Fitting a minibinder to a bacterial GAF domain

The surface this binder covers is a patch of loops and short helical stretches on a bacterial GAF domain-containing protein. It offers exposed prolines, a phenylalanine and a valine to pack against, with charged side chains scattered among them.

The target sequence: MHINPERSDRPDYDLLVRQVTSVLEGERDLTANASQFSALVYDTLSSLNWAGFYFTVPSKKGEGQDLLVGPFQGKPACARIPFGRGVCGTTAVKRETIVVPDVHAFPGHIACDSASASEIVIPVIKDDKLIGVFDIDSPKPDRFSEEDRAGLEAMLAAFIAATDF

The starting binder, 68 residues long: RRFSAEGLSPAERVDRFIDNAAFIAEYLRIIIRATRGLRPRARRRIVRQAFEDAIASLRRQARRYFGR

The predicted pose of the binder on its target:
């Protein structure tokens, strides 16, 4: 059981990167570390309704690739997202972070959780291979600033450094 | 500024709609670029879906800001 008496709109990302490193020390397993990372993000940032991973897998039809839900915090979500669909699928093909201030304006947005109003999705890339994406949703519009983007990318980089793929 | 039409002037509604249209155009650019290496049939399917999604989004934004 973890206890989080407070979440912050203005996180100290330098501290959070050190916390990722500390929490993940001594364990390199993908499932364990992705679970811990999702929980840490969900626990420390305010106004989130989902934080979790999708991992690259072969398409069900054998043509191309899909994203399959991995470890996460929040309500049940879409299990599988084709590359190119929604924010997550678009991030997978772009291979760059996408910040979405208003999910209702994003083409092909699938409302896996109708409470979401804004979203940030960060590609997980190791040795030029797209492992998956890390997806964070908020019920607040325009929740994710440039400071949040940079801080979350730094946290994810620490996760990637600590983890065997 | 991208969140709701409530309390917006007509000029502000146009600006928000144009901003959303620019975002939709960027989405299409991403899909078209990212699918260049795919087999032609797979690419056509993804690009067609992306255009359908873009048109649907544009109609949603028009209803949102102009009631159409």
């Amino acid at each position: 059981m973890h206890i989080n008496p407070e979440r912050s709109d203005r996180p100290d990302y330098d501290l959070l990167v050190r916390q990722v490193t500390s929490v993940l020390e001594g364990e390199r397993d993908l499932t364990a570390n992705a679970s811990q990372f999702s929980a840490l993000v969900y626990d420390t940032l305010s106004s989130l309704n989902w934080a979790g991973f999708y991992f690259t897998v072969p398409s069900k039809k054998g043509e191309g690739q899909d994203l399959l839900v991995g470890p996460f915090q929040g309500k049940p979500a879409c299990a599988r997202i084709p590359f190119g669909r929604g924010v997550c699928g678009t991030t997978a093909v772009k291979r760059e972070t996408i910040v979405v201030p208003d999910v209702h304006a994003f083409p092909g947005h699938i409302a896996c959780d109708s409470a979401s109003a804004s979203e940030i999705v960060i590609p997980v890339i190791k040795d030029d291979k797209l492992i998956g994406v890390f997806d964070i949703d908020s019920p607040k519009p325009d929740r994710f600033s440039e400071e949040d983007r940079a801080g979350l990318e730094a946290m994810l980089a620490a996760f990637i450094a600590a983890t065997d793929f | 500024r991208r969140f709701s039409a409530e309390g917006l002037s007509p000029a502000e509604r146009v600006d928000r709609f144009i901003d959303n249209a620019a975002f939709i155009a960027e989405y299409l650019r991403i899909i078209i670029r990212a699918t260049r290496g795919l087999r032609p049939r797979a690419r056509r399917r993804i690009v067609r879906q992306a255009f359908e999604d873009a048109i649907a989004s544009l109609r949603r934004q028009a209803r949102r800001y102009f009631g159409r």

The binder's first helix lies across target T90, V93, F106 and P107. Its second runs past target R85 and the stretch from D102 to G108, while binder F3 reaches from a loop to target P101 and P141. All structures and binding effects here are model predictions, and experiments might show something different. Each variant is built on the best design so far, the incumbent, and compared with it.

What does R to Q at position 1 do? The mutation is predicted to be tolerated, with no gain, so the starting design stays. Neither side chain holds on to the target from the binder's tip, though elsewhere binder I31 loses its contact with target G84.

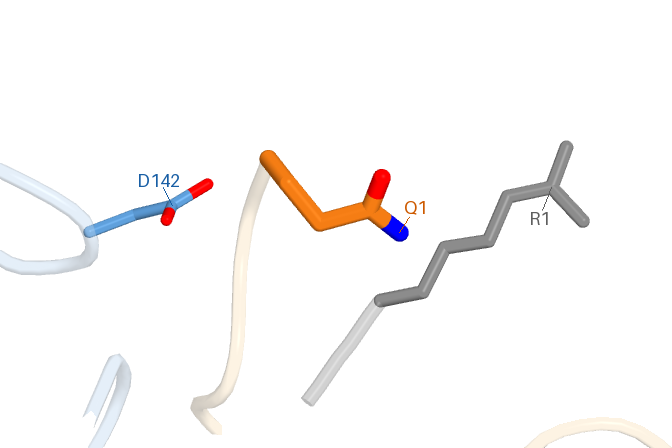
R to Q at position 1 near target D142, with the old binder laid onto the new pose; the old side chain is gray, the new one orange and the target blue. Throughout, dashed lines are the polar contacts of just the one model drawn; some don't hold up in repeat predictions, and the text doesn't count them.

What about Y to F at position 27 with A to G at position 34? The modelled interface improves greatly, and this variant becomes the incumbent. Both sites are in the first helix. Binder F27 keeps the tyrosine's contacts with target T90, F106 and P107, minus a hydroxyl that may be costly to bury. Binder G34 only grazes target V93, where alanine rested, and binder T35 now packs there. Trimming may let the helix settle better, but neither mutation can be credited alone.

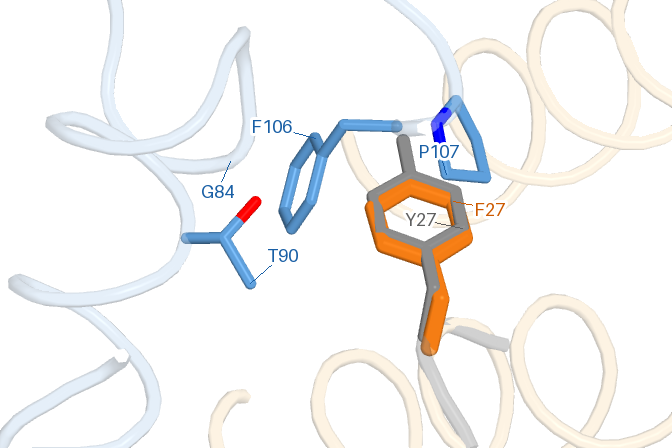
Y to F at position 27, with target G84, T90, F106 and P107.

How does the binder take R to Q at position 60 and Q to N at position 61? Predicted binding is about the same, and the incumbent holds. In the second helix, R60 only brushes target H104 and F106, and glutamine still brushes H104. The shorter N61 gives up the packing on target A105, which seems to matter little.

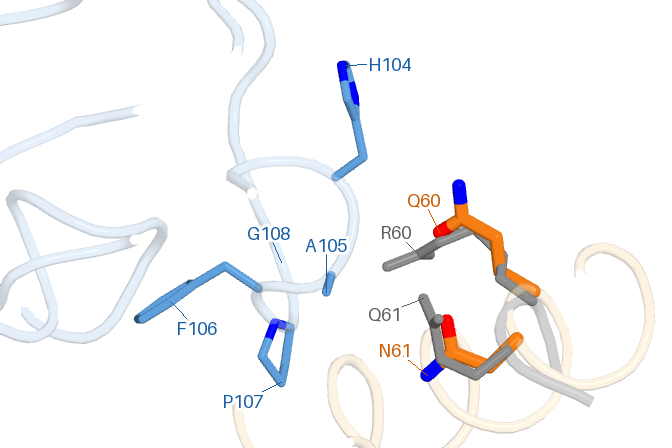
R to Q at position 60 and Q to N at position 61, beside target H104 through G108.

What happens with I to F at position 46 and R to K at position 64? The pair is predicted to weaken binding sharply and is dropped. Both sit in the second helix. Lysine keeps the salt bridge to target D102, and phenylalanine, like isoleucine, just skims target F83 and G84. Elsewhere some contacts form, but binder F23, I31 and T35 lose target P107, T90 and V93, respectively. The bulky ring may be displacing the first helix, though its effect is not isolated.

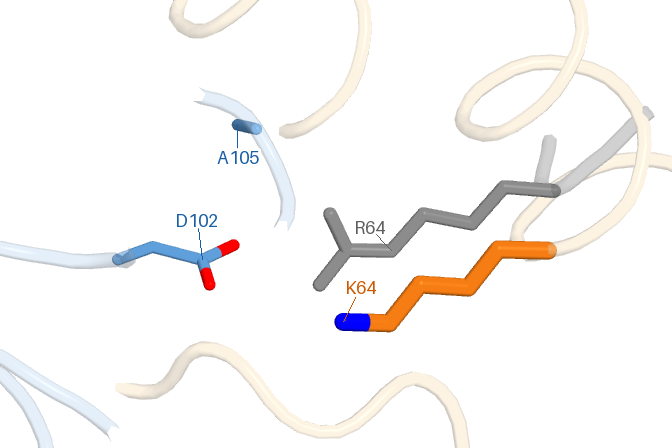
R to K at position 64, with target D102 and A105.

And I to K at position 31? This is predicted to be severely damaging, so isoleucine stays. From the first helix it packs against target G84 and T90, whereas the lysine variant cannot be placed on the target with confidence. A likely reason is the cost of burying a charge where a hydrophobic side chain fits.

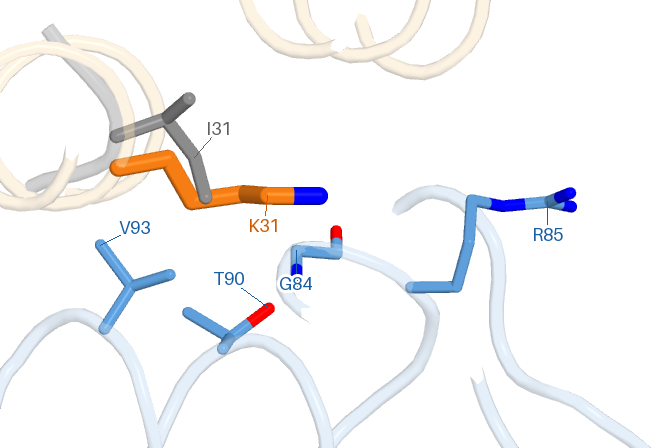
I to K at position 31, laid onto the earlier design's pose, near target G84, R85, T90 and V93.

What follows from F to M at position 3 and R to A at position 45? The modelled interface holds roughly level, leaving the incumbent in place. Methionine keeps target D102 but loses the ring's contacts with P101, P141 and D142. In the second helix, alanine cannot make the arginine's hydrogen bond to the backbone of target E63. These outlying contacts appear dispensable.

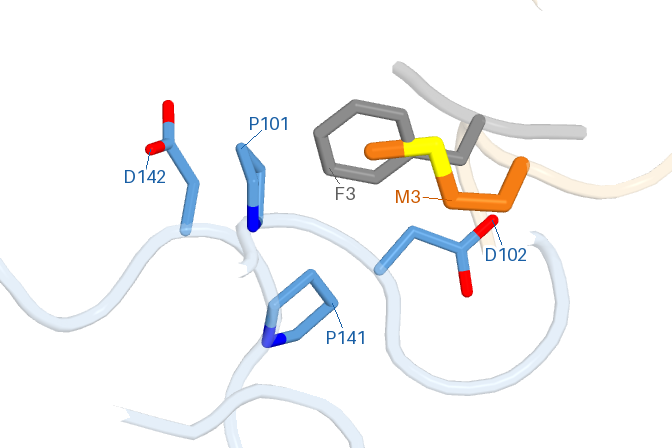
F to M at position 3, with target P101, D102, P141 and D142.

How do G to I at position 34 and A to Y at position 54 fare? The modelled interface deteriorates badly, and neither is kept. Binder G34 lies just within reach of target V93, as A54 in the second helix does of target P107. With both enlarged, no reliable bound arrangement emerges. Crowding is plausible at either site or both.

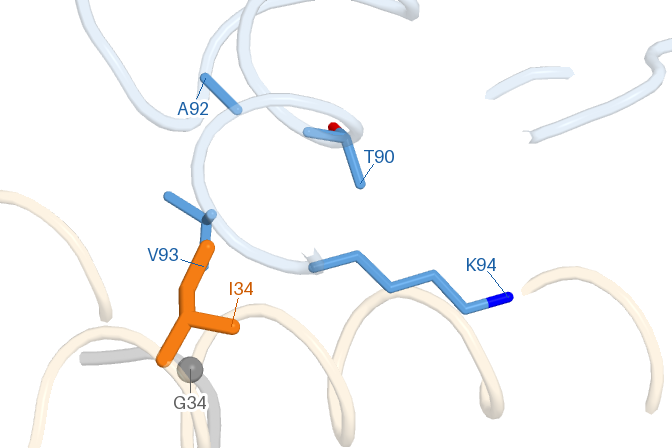
G to I at position 34, laid onto the earlier design's pose, near target T90, A92, V93 and K94.

What is the effect of R to N at position 64? It is predicted to be neutral and is not adopted. The salt bridge to target D102 disappears, and binder F3 slips away from target P101, P141 and D142. An exposed charge pair often adds little, since water serves both partners well. This also points suspicion at position 46 in the earlier pair.

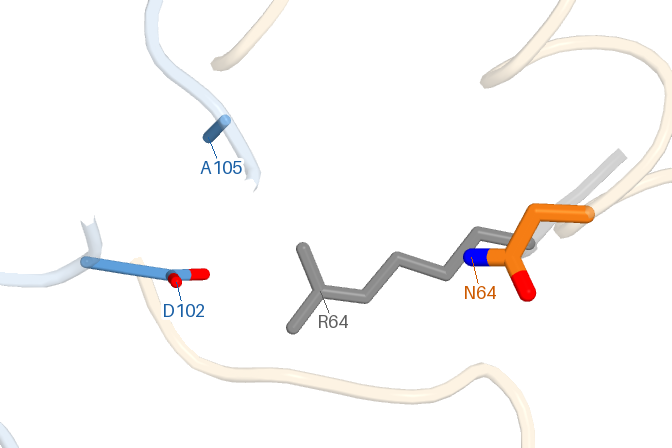
R to N at position 64, with target D102 and A105.

What about Q to Y at position 49? Predicted binding hardly moves, and glutamine stays. Either side chain packs against target R85 from the second helix, so the aromatic ring seems to fit without adding anything.

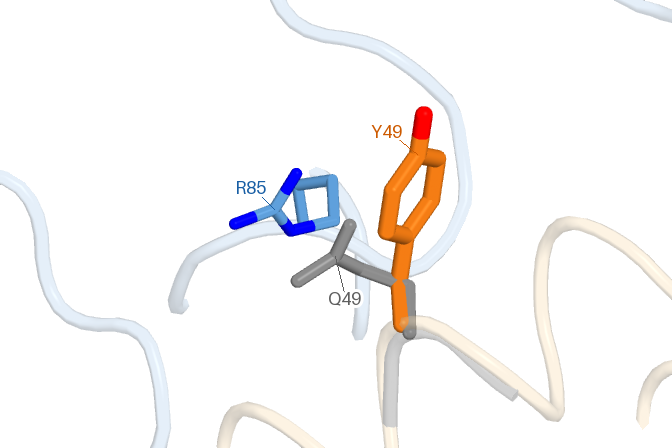
Q to Y at position 49, beside target R85.

What does A to V at position 42 do? It is predicted to strengthen binding, and the variant takes over as incumbent. Alanine, early in the second helix, makes no lasting contact, while valine reaches target E63 and G64. Its extra methyl groups probably fill a gap against this loop, where glycine leaves the backbone accessible.

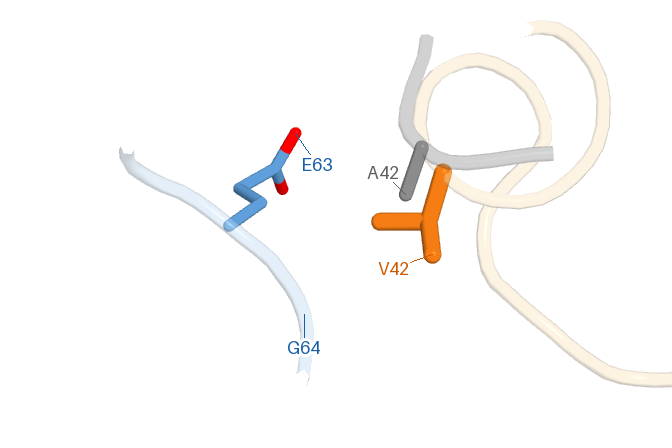
A to V at position 42, with target E63 and G64.

How about F to M at position 23 with R to E at position 60? Both are predicted to be tolerated, without displacing the incumbent. In the first helix, methionine keeps target F106 and trades P107 for A105, apparently a fair hydrophobic substitute. Glutamate loses the arginine's hydrogen bond to the backbone of target H104, again suggesting that position 60 is forgiving.

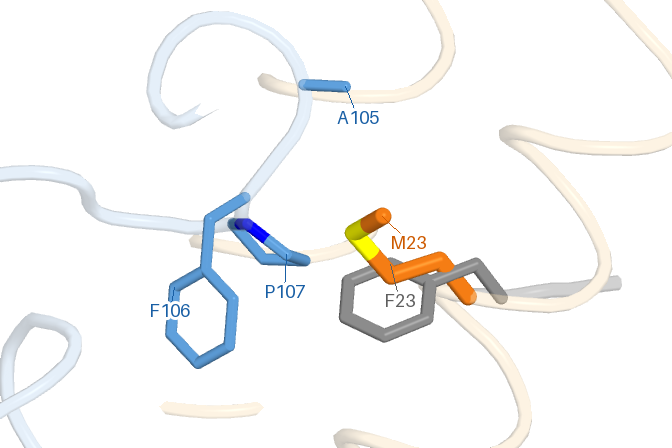
F to M at position 23, with target A105, F106 and P107.

What does R to Q at position 1 do on this incumbent? Modelled binding is essentially unchanged, and arginine stays. It has no stable contact, and glutamine merely grazes target P141.

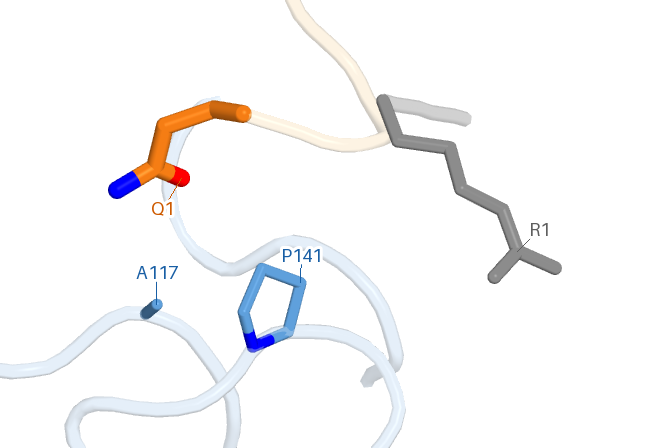
R to Q at position 1 near target A117 and P141, with the old binder laid onto the new pose.

What happens with I to L at position 46? The mutation is predicted to weaken binding and is set aside. Leucine still brushes target F83 but no longer G84, and target V93 now meets binder I31 instead of T35. Such light direct contacts hardly explain the loss; isoleucine's shape may help position the two helices.

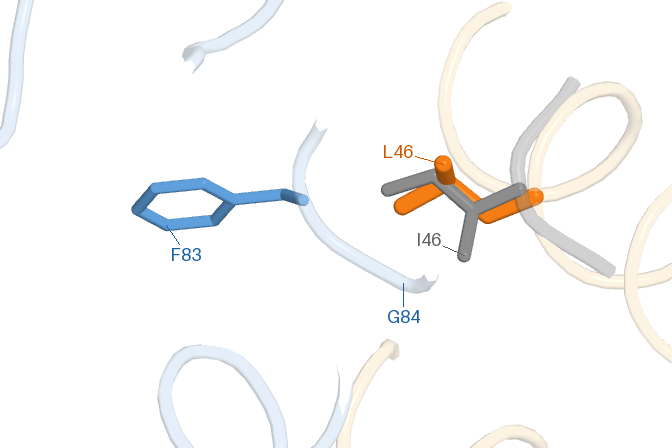
I to L at position 46, with target F83 and G84.

And R to F at position 41 with D to E at position 53? The modelled interface deteriorates, so the incumbent stands. In the second helix, either residue at 41 only skims target E63, and E53 keeps the aspartate's salt bridge to target R85 and its packing on P107 and G108. The contacts do not explain this result, and either mutation could be responsible.

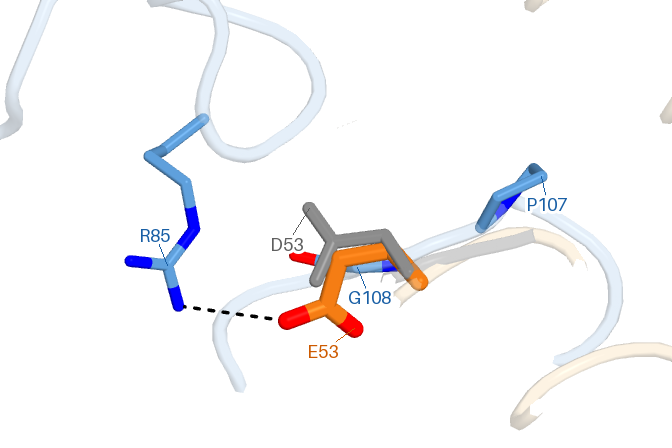
D to E at position 53, with target R85, P107 and G108.

What comes of F to W at position 3 and D to F at position 19? Together they are predicted to be damaging and are not kept. Tryptophan adds target D142 to the contacts with P101, D102 and P141. In the first helix, F19 grazes target P101, where aspartate had no steady partner. Other contacts appear too, but binder F23 loses target P107 and binder T35 loses target V93, so the added bulk may shift the binder into a poorer fit.

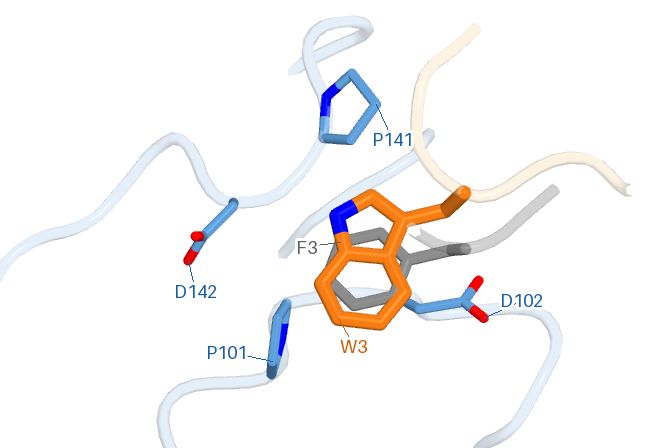
F to W at position 3, with target P101, D102, P141 and D142.

How do R to Q at position 1 and F to M at position 23 combine? The pair is predicted to leave binding much as it is, and the incumbent remains. Position 1 stays off the target, and methionine again packs on target A105 and F106 in place of F106 and P107.

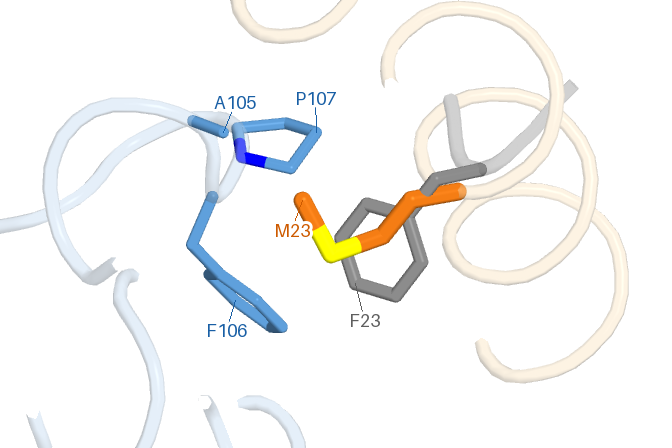
F to M at position 23, beside target A105, F106 and P107.

The best design overall carries Y to F at position 27, A to G at position 34 and A to V at position 42. It is predicted to bind far better than the start, with a confidently modelled interface.

Its sequence: RRFSAEGLSPAERVDRFIDNAAFIAEFLRIIIRGTRGLRPRVRRRIVRQAFEDAIASLRRQARRYFGR

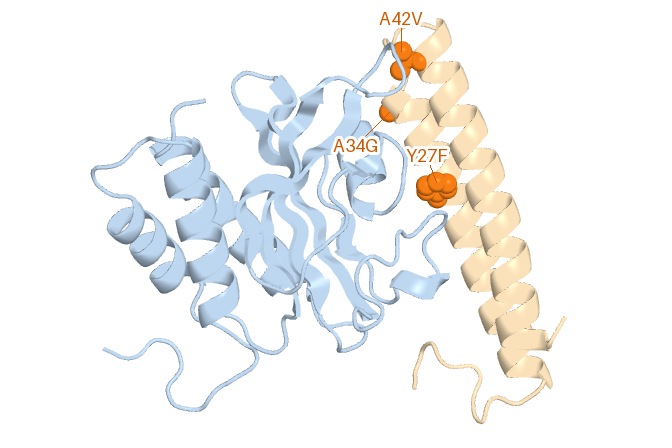
The final complex, with the target pale blue, the binder pale orange and the side chains that differ from the start as orange spheres.

For this target, the predictions favor a close-fitting, largely hydrophobic first helix: binder F27 against target T90, F106 and P107, binder I31 against target G84 and T90, and a small residue at 34, with T35 resting on target V93. Position 23 takes phenylalanine or methionine. On the second helix they favor valine at 42 against target E63 and G64, and isoleucine at 46. Binder D53, paired with target R85, is sensible to retain, though it is never changed alone.

Binder positions 1, 45, 49, 60, 61 and 64 accept the substitutions tried, even when a polar contact is lost. The predictions argue against lysine at 31 and leucine at 46 and, less certainly because the mutations come in pairs, against extra bulk at 34 and 54, at 3 and 19, or at 46. How well the helices sit on the target appears to matter more than how many residues they touch.